# Tuning a nanobody against a bacterial toxin

The target is a bacterial toxin. Its binding site combines strands, helices and loops, with hydrophobic side chains lying among charged ones.

Target sequence: MRNKRIEFNTEKNDWLKKERGISFEEVIRAIESEAGLLDDVQHSLHKHQHVFVINMRGYAYNVPYVEDEEKIFLKTAYPSRKAKKIYKLK

Starting nanobody: QVQLQESGGGLVQAGGSLRLSCAASGTNLRNKIVGWYRQAPGKERELVAGIRGSGRTNYADSVKSRFTISRDNAKNTVYLQMNSLKPEDTAVYYCAANHVLRLDPEYWGQGTQVTVSS

Folding the sequences together gives this model.
């Protein structure tokens, strides 16, 4: 069973841990789970980017990413009140 | 239990059109990679078209501009619109799906026969 590599910037991960209390490791676990991955959409502003919408700890997060044939690169993760409403999270 | 069910195959004259459907149960196709594959007698199974959760699509060169893959999330269904059909398009067409982090299909439908006569 072959999986894509998932990469991210280590300094950004440290920033997310410090400033938002989340990590790309946690994000990856949510993407991997059936219940955690809510959607996969085109980025509204940067058309070559896409966004995973995920559920972490009952809240919705947007996860902008880029992808090629071998890997997925996670750019950041941030909470989204709009996504929480759209995907009907409590 | 994930199930994929193809429909819409049949016999059609060259130059004609068909629309294949792939309805899923047990999973949500909204966030999956979904592909249509085909296999003609004596040939290897080949990817024809794919669509990602984001809506990004890809096509085999042999069907580009003639075939269109699309998704209806409300019906949990993916379609293949096949226009300008040629006898060379004759094959069993399979729907397949996998998680966004997987490189290869995890689930397959049973297949639907498409026959294009001249």
């Amino acid at each position: 069973m072959r999986n894509k590599r998932i990469e991210f910037n280590t300094e950004k991960n440290d920033w997310l841990k410090k400033e938002r209390g989340i990590s790309f490791e946690e994000v990856i676990r949510a993407i991997e789970s059936e219940a955690g991955l809510l959607d996969d959409v085109q980025h509204s502003l940067h058309k070559h980017q896409h966004v995973f919408v995920i559920n972490m700890r009952g809240y919705a997060y947007n996860v902008p990413y880029v992808e090629d044939e071998e890997k997925i690169f996670l750019k950041t993760a941030y909470p989204s009140r709009k996504a929480k409403k759209i995907y009907k999270l409590k | 239990q994930v199930q994929l069910q193809e429909s819409g195959g049949g016999l059609v004259q060259a130059g004609g059109s068909l629309r294949l459907s792939c309805a899923a149960s047990g999973t949500n196709l909204r966030n999956k990679i979904v592909g249509w594959y085909r296999q003609a007698p004596g040939k290897e199974r080949e990817l024809v078209a794919g669509i990602r959760g984001s809506g990004r699509t890809n096509y085999a060169d042999s069907v580009k501009s003639r075939f269109t893959i699309s998704r209806d999330n409300a019906k949990n269904t993916v379609y293949l619109q096949m226009n300008s059909l040629k006898p060379e398009d004759t094959a069993v067409y399979y729907c397949a799906a996998n998680h966004v982090l997987r490189l290869d299909p995890e689930y397959w439908g049973q297949g639907t026969q498409v026959t294009v006569s001249s």

Numbering runs sequentially along each chain, without an antibody scheme. All structures and binding effects here come from prediction, not measurement. Each round alters the parent sequence, the best design so far. Swapped residues always belong to the binder, and the partners they touch belong to the target.

## R52Y and G53Y

Problem: In CDR2, Arg52 forms a salt bridge with Glu67 and lies near the like-charged Lys4, while Gly53 grazes Asp40. What do two tyrosines do here?

Solution: The design ranks far lower, with no reliable binding pose. Lost charge, added bulk or both may be responsible.

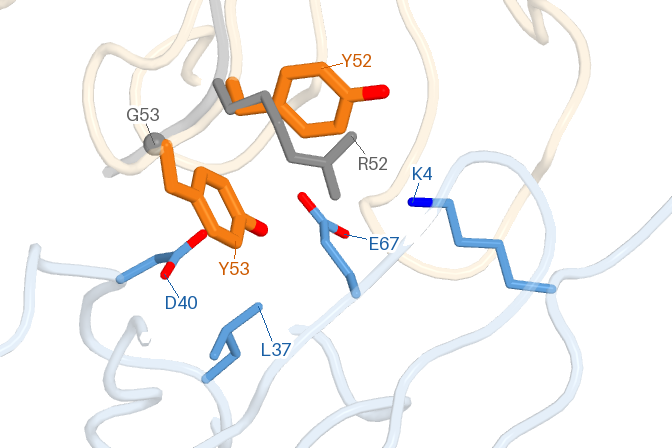
R52Y and G53Y near target Lys4, Asp40 and Glu67, with old side chains gray, new ones orange and target residues blue. These views use one predicted model apiece and draw its polar contacts as dashes; the text counts only contacts that most of the models share.

## G53R and D104Y

Problem: Gly53 skims Asp40, and Asp104 in CDR3 pairs with Arg2. How do arginine and tyrosine compare?

Solution: They come out behind in the prediction. Arg53 gains salt bridges to Asp40 and Glu67, but Tyr104 abandons Arg2, and binder Arg30 and Asn31 stop packing on Asp39. These losses may outweigh the gains.

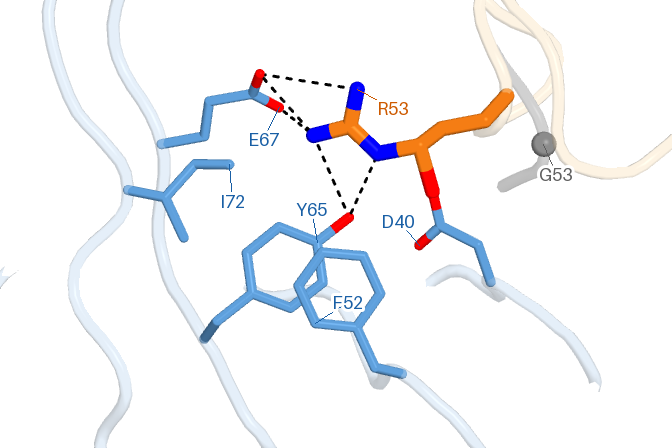
G53R beside target Asp40, Tyr65 and Glu67.

## N31E and R56Y

Problem: Asn31 in CDR1 hydrogen-bonds to the Leu37 backbone and packs on Leu37 and Asp39. Arg56 in CDR2 contacts His50 and pairs with Glu67. Will the swaps help?

Solution: They are expected to hurt. Glu31 makes little contact, and Tyr56 keeps His50 but loses the salt bridge. Both swaps make the binder more negative, which probably suits this acidic surface poorly.

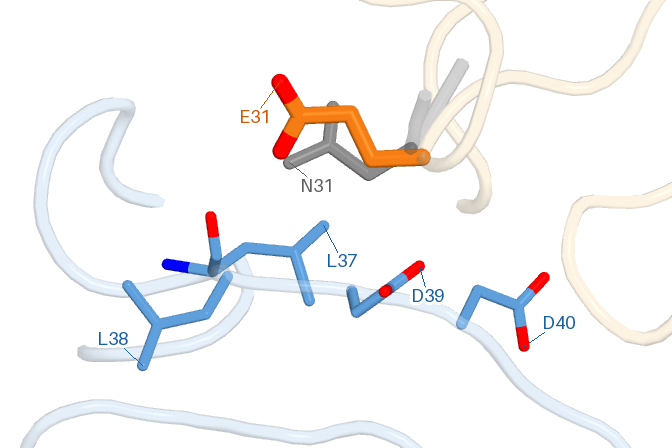
N31E beside target Leu37, Leu38 and Asp39.

## N31L and G55T

Problem: Asn31 touches Leu37 and Asp39, while Gly55 in CDR2 has no steady partner. What happens with leucine and threonine?

Solution: The calculation strongly favors the pair, which becomes the parent sequence. Leu31 packs on Asp39 and Thr55 brushes Gln42. Binder Arg52 adds bonds to Asp40 and Tyr65, suggesting that CDR2 settles differently, though neither swap can claim the credit alone.

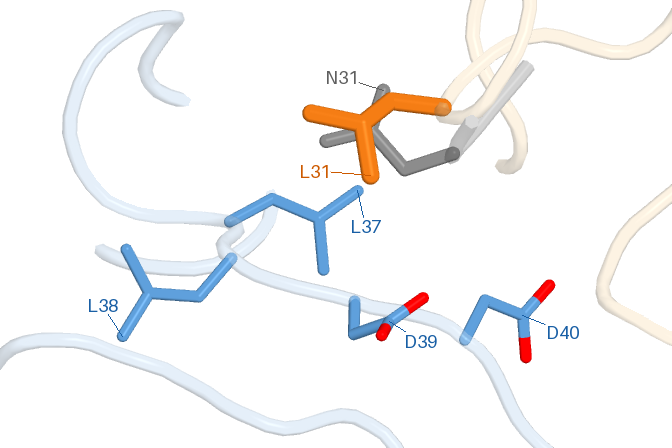
N31L beside target Leu37, Leu38 and Asp39.

## L31I and L103T

Problem: Leu31 rests on Asp39. Leu103 in CDR3 packs along Arg2, Asn3 and Lys4, bonding backbone to backbone with Arg2. Does beta-branching matter?

Solution: The swaps are predicted to be neutral, and the parent sequence stays. Ile31 shifts onto Leu37 and Leu38. Thr103 loses packing but keeps the backbone bond and adds another hydrogen bond to Arg2, perhaps compensating.

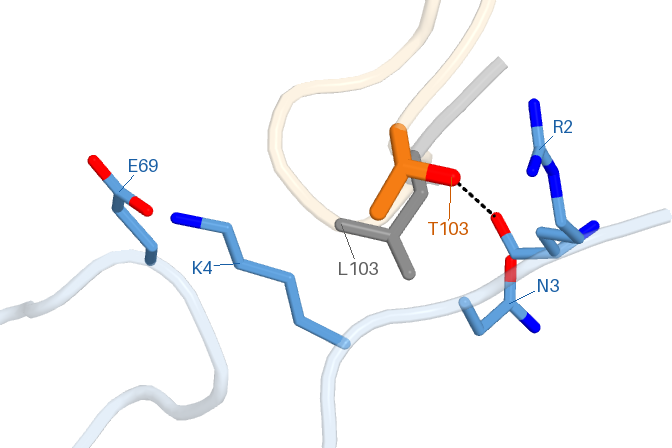
L103T beside target Arg2, Asn3 and Lys4.

## L101Q and P105W

Problem: In CDR3, Leu101 packs on Ile6, Ile31 and Glu32 and bonds to the Lys4 backbone. Pro105 grazes Met1. How do glutamine and tryptophan fare?

Solution: They fall far behind in the prediction. Gln101 keeps the backbone bond but leaves Ile31 and Glu32, while Trp105 gains nothing. Poorer packing or the loss of proline's rigidity could explain it.

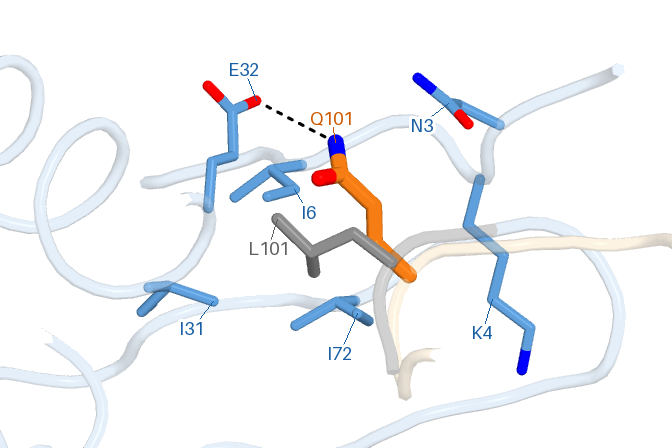
L101Q among target Asn3, Ile6, Ile31 and Glu32.

## G53E and R56S

Problem: Gly53 lies by Asp40. Arg56 now pairs with Asp40 and Glu67 and also contacts His50 and Tyr65. What follows from glutamate and serine?

Solution: The pair is predicted to be strongly deleterious. Glu53 sits near the like-charged Asp39, and Ser56 scarcely reaches His50. Repulsion probably compounds the lost salt bridges.

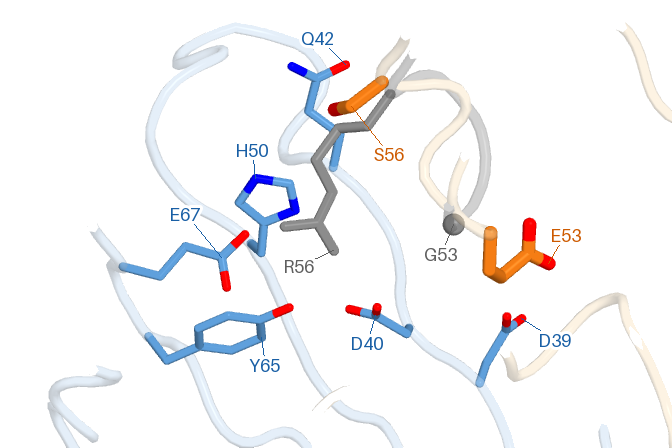
G53E and R56S near target Asp39, Asp40, His50 and Glu67.

## G53K and D104N

Problem: Gly53 hardly meets Asp40, while Asp104 pairs with Arg2. What if both positions shift toward positive charge?

Solution: The design ranks level with the parent sequence, which is retained. Lys53 pairs with Asp39, while Asn104 loses the Arg2 salt bridge. Gain and loss may cancel.

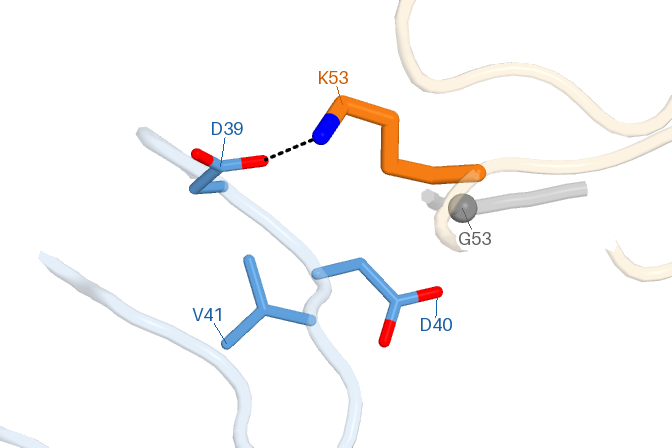
G53K beside target Asp39, Asp40 and Val41.

## R52K and L101Y

Problem: Arg52 bonds with Asp40, Glu67 and Tyr65, and Leu101 packs on Ile6, Ile31 and Glu32. How do lysine and tyrosine compare?

Solution: They come out ahead in the prediction and are carried forward. Lys52 keeps only Glu67 of those partners. Tyr101 packs on Glu32 and hydrogen-bonds to its backbone, so a ring with a polar group may suit this spot, though the swaps' effects cannot be separated.

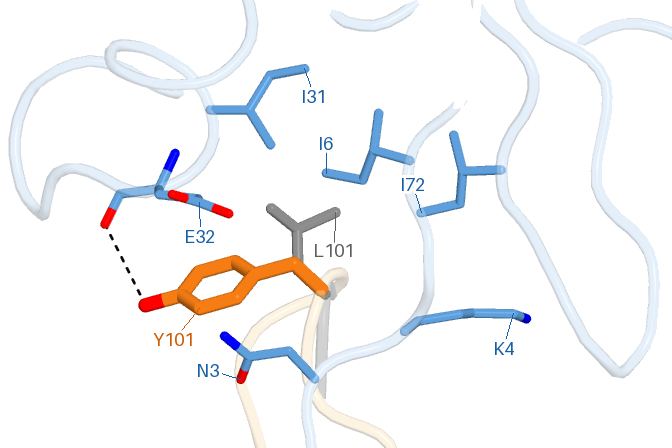
L101Y among target Lys4, Ile6, Ile31 and Glu32.

## L31T and Y101H

Problem: Leu31 now packs on Leu37 and Asp39, while Tyr101 engages Glu32 and the Lys4 backbone. What do smaller side chains do?

Solution: The design ranks higher and becomes the parent sequence. Thr31 packs on Leu37 and Leu38, and His101 on Asn3 and Glu32. Binder Thr27 regains its hydrogen bond to Glu34, and Arg30 its packing on Asp39, hinting that CDR1 sits more comfortably.

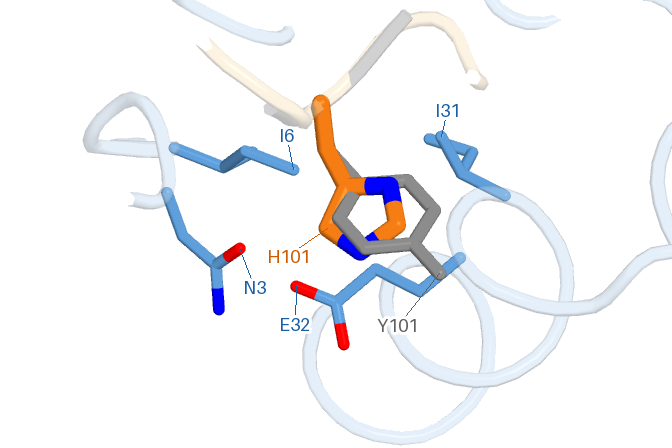
Y101H among target Asn3, Ile6 and Glu32.

## T27R and R30A

Problem: In CDR1, Thr27 hydrogen-bonds to Glu34, and Arg30 packs and pairs with Asp39. Can the arginine change places?

Solution: The calculation disfavors the move. Arg27 packs on Glu34 without a salt bridge, and Ala30 barely reaches Asp39. The placement of the charge appears to matter.

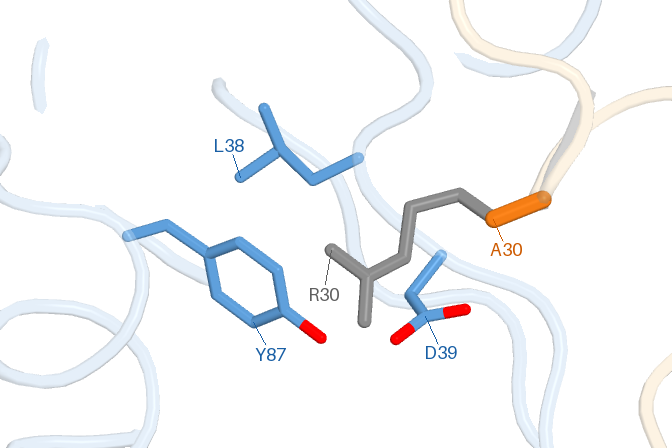
R30A near target Leu38, Asp39 and Tyr87.

## T31G and H101L

Problem: Thr31 lies against Leu37 and Leu38, and His101 against Asn3 and Glu32. What do glycine and a return to leucine bring?

Solution: The design ranks much lower. Leu101 returns to Ile6 and Ile31, but Gly31 has no side chain to cover the target's leucines, and CDR2 loses contact with Gln42. Both swaps may contribute.

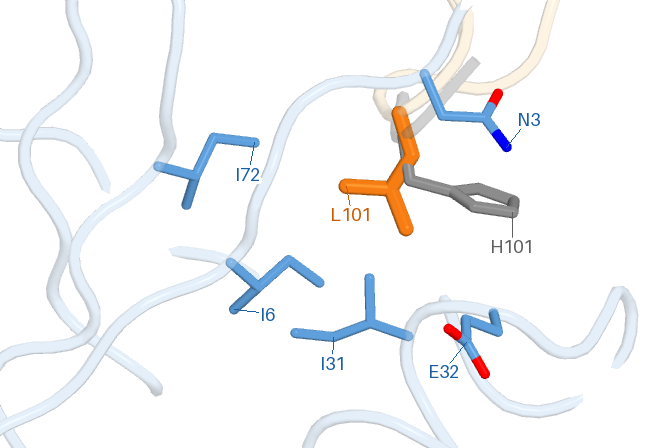
H101L among target Asn3, Ile6, Ile31 and Glu32.

## T31I and R102M

Problem: Thr31 packs on Leu37 and Leu38. Arg102 in CDR3 touches Met1 and hydrogen-bonds to Asn3. Do greasier residues change anything?

Solution: The prediction is about even, so the parent sequence stands. Ile31 keeps both leucines and adds Glu34, while Met102 holds only Met1. Either the Asn3 bond matters little or the extra packing offsets its loss.

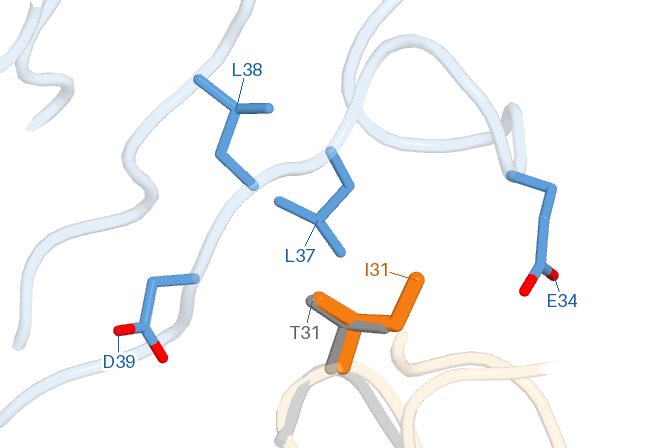
T31I beside target Glu34, Leu37 and Leu38.

## T31Y and G53N

Problem: Thr31 covers Leu37 and Leu38, and Gly53 just meets Asp40. How do larger polar residues fare?

Solution: They are expected to hurt considerably. Tyr31 hydrogen-bonds to Glu34 and Asn53 to His50, but binder Arg56 loses Asp40 and Tyr65. The new contacts may come at the price of displacing that arginine.

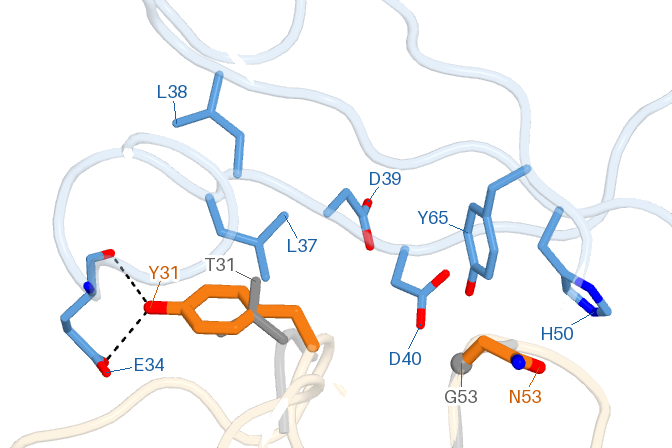
T31Y and G53N near target Glu34, Leu37, Asp40 and His50.

## R56T and H101Q

Problem: Arg56 contacts Asp40, Glu67, His50 and Tyr65, while His101 packs on Asn3 and Glu32. Can threonine and glutamine stand in?

Solution: The calculation heavily disfavors them. Thr56 retains only His50, and Gln101 trades Glu32 for Ile6. The lost salt bridges are a likely cause, though glutamine at 101 also accompanied an earlier steep drop.

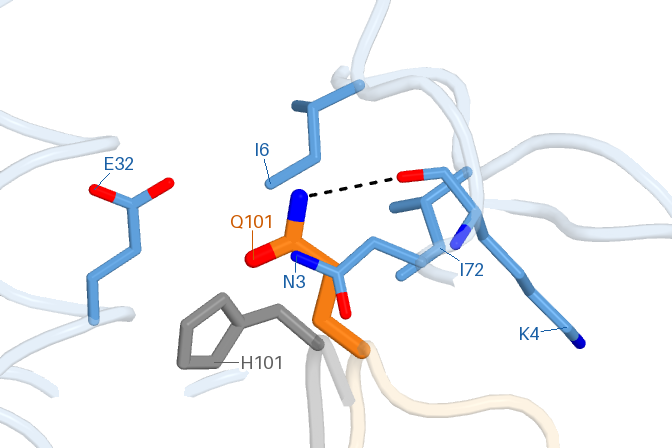
H101Q among target Asn3, Lys4, Ile6 and Glu32.

## R30T and V100T

Problem: Arg30 pairs with Asp39, and Val100 in CDR3 packs on Leu37 and Phe52. What does threonine do at each?

Solution: The swaps are predicted to be deleterious. Thr30 loses the salt bridge, and Thr100 keeps Phe52 but releases Leu37. Though shaped like valine, threonine brings a hydroxyl that probably fits this hydrophobic patch poorly.

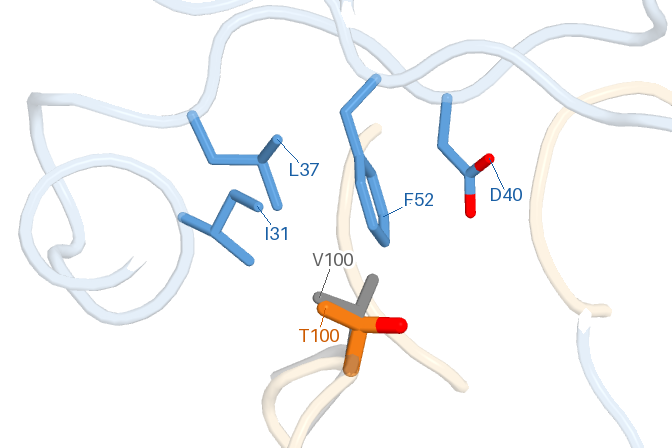
V100T near target Ile31, Leu37 and Phe52.

## G53R and L103Y

Problem: Gly53 grazes Asp40, and Leu103 runs along Arg2, Asn3 and Lys4. What comes of arginine and tyrosine?

Solution: The design ranks lower. Arg53 pairs with Asp40 and Glu67, and Tyr103 keeps leucine's contacts while bonding to the Glu69 backbone. However, binder Ser54 loses its bonds to Asp40 and Gln42, so Arg53 may be crowding its own loop.

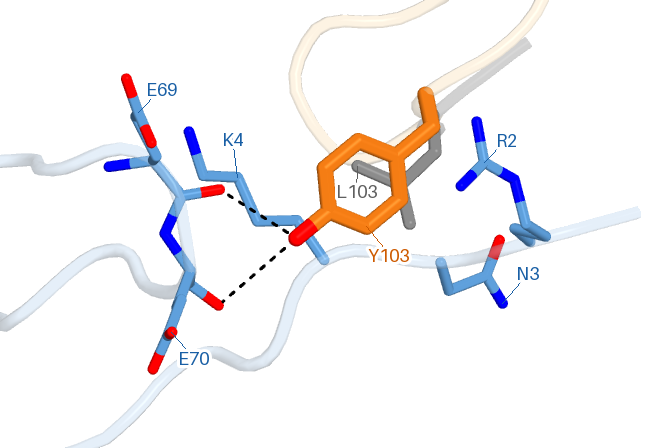
L103Y beside target Arg2, Asn3, Lys4 and Glu69.

## What this target wants from a binder

The best design comes from the L31T and Y101H round. It carries N31T, R52K, G55T and L101H relative to the start, and ranks far higher, with a confidently predicted interface.

Final sequence: QVQLQESGGGLVQAGGSLRLSCAASGTNLRTKIVGWYRQAPGKERELVAGIKGSTRTNYADSVKSRFTISRDNAKNTVYLQMNSLKPEDTAVYYCAANHVHRLDPEYWGQGTQVTVSS

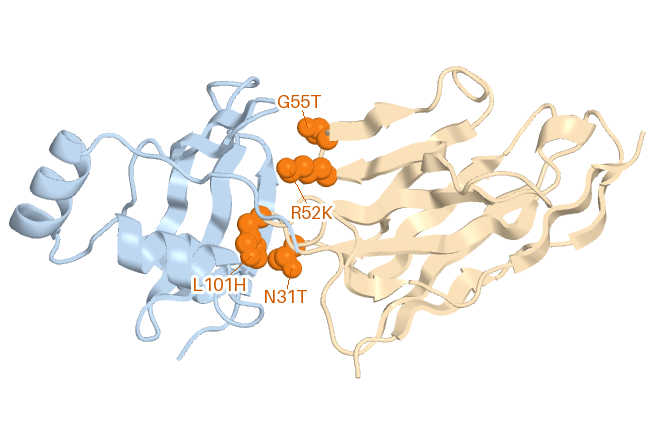
The final complex, with the target pale blue, the binder pale orange and side chains that differ from the start as orange spheres.

The predictions favor positive binder residues facing the target's acids: Arg30 at Asp39, lysine or arginine at 52 near Glu67, and Arg56 spanning Asp40 and Glu67. Binder Thr27 and Lys32 hold Glu34, while Ser54 and Thr55 meet Asp40 and Gln42. At 31, a modest side chain such as threonine or isoleucine suits the target's Leu37 and Leu38.

In CDR3, they favor hydrophobic Val100 against target Leu37 and Phe52, a polar ring at 101 against Glu32, and backbone bonds from 101 and 103 to Lys4 and Arg2. Positions 102 and 103 show some tolerance.

The calculation disfavors designs that add acids near target Asp39, remove binder Arg30 or Arg56, or put glycine or tyrosine at 31 or glutamine at 101. No design replacing Gly53 ranks higher, even with more contacts. Because the swaps come in pairs, each preference for a single position remains an inference.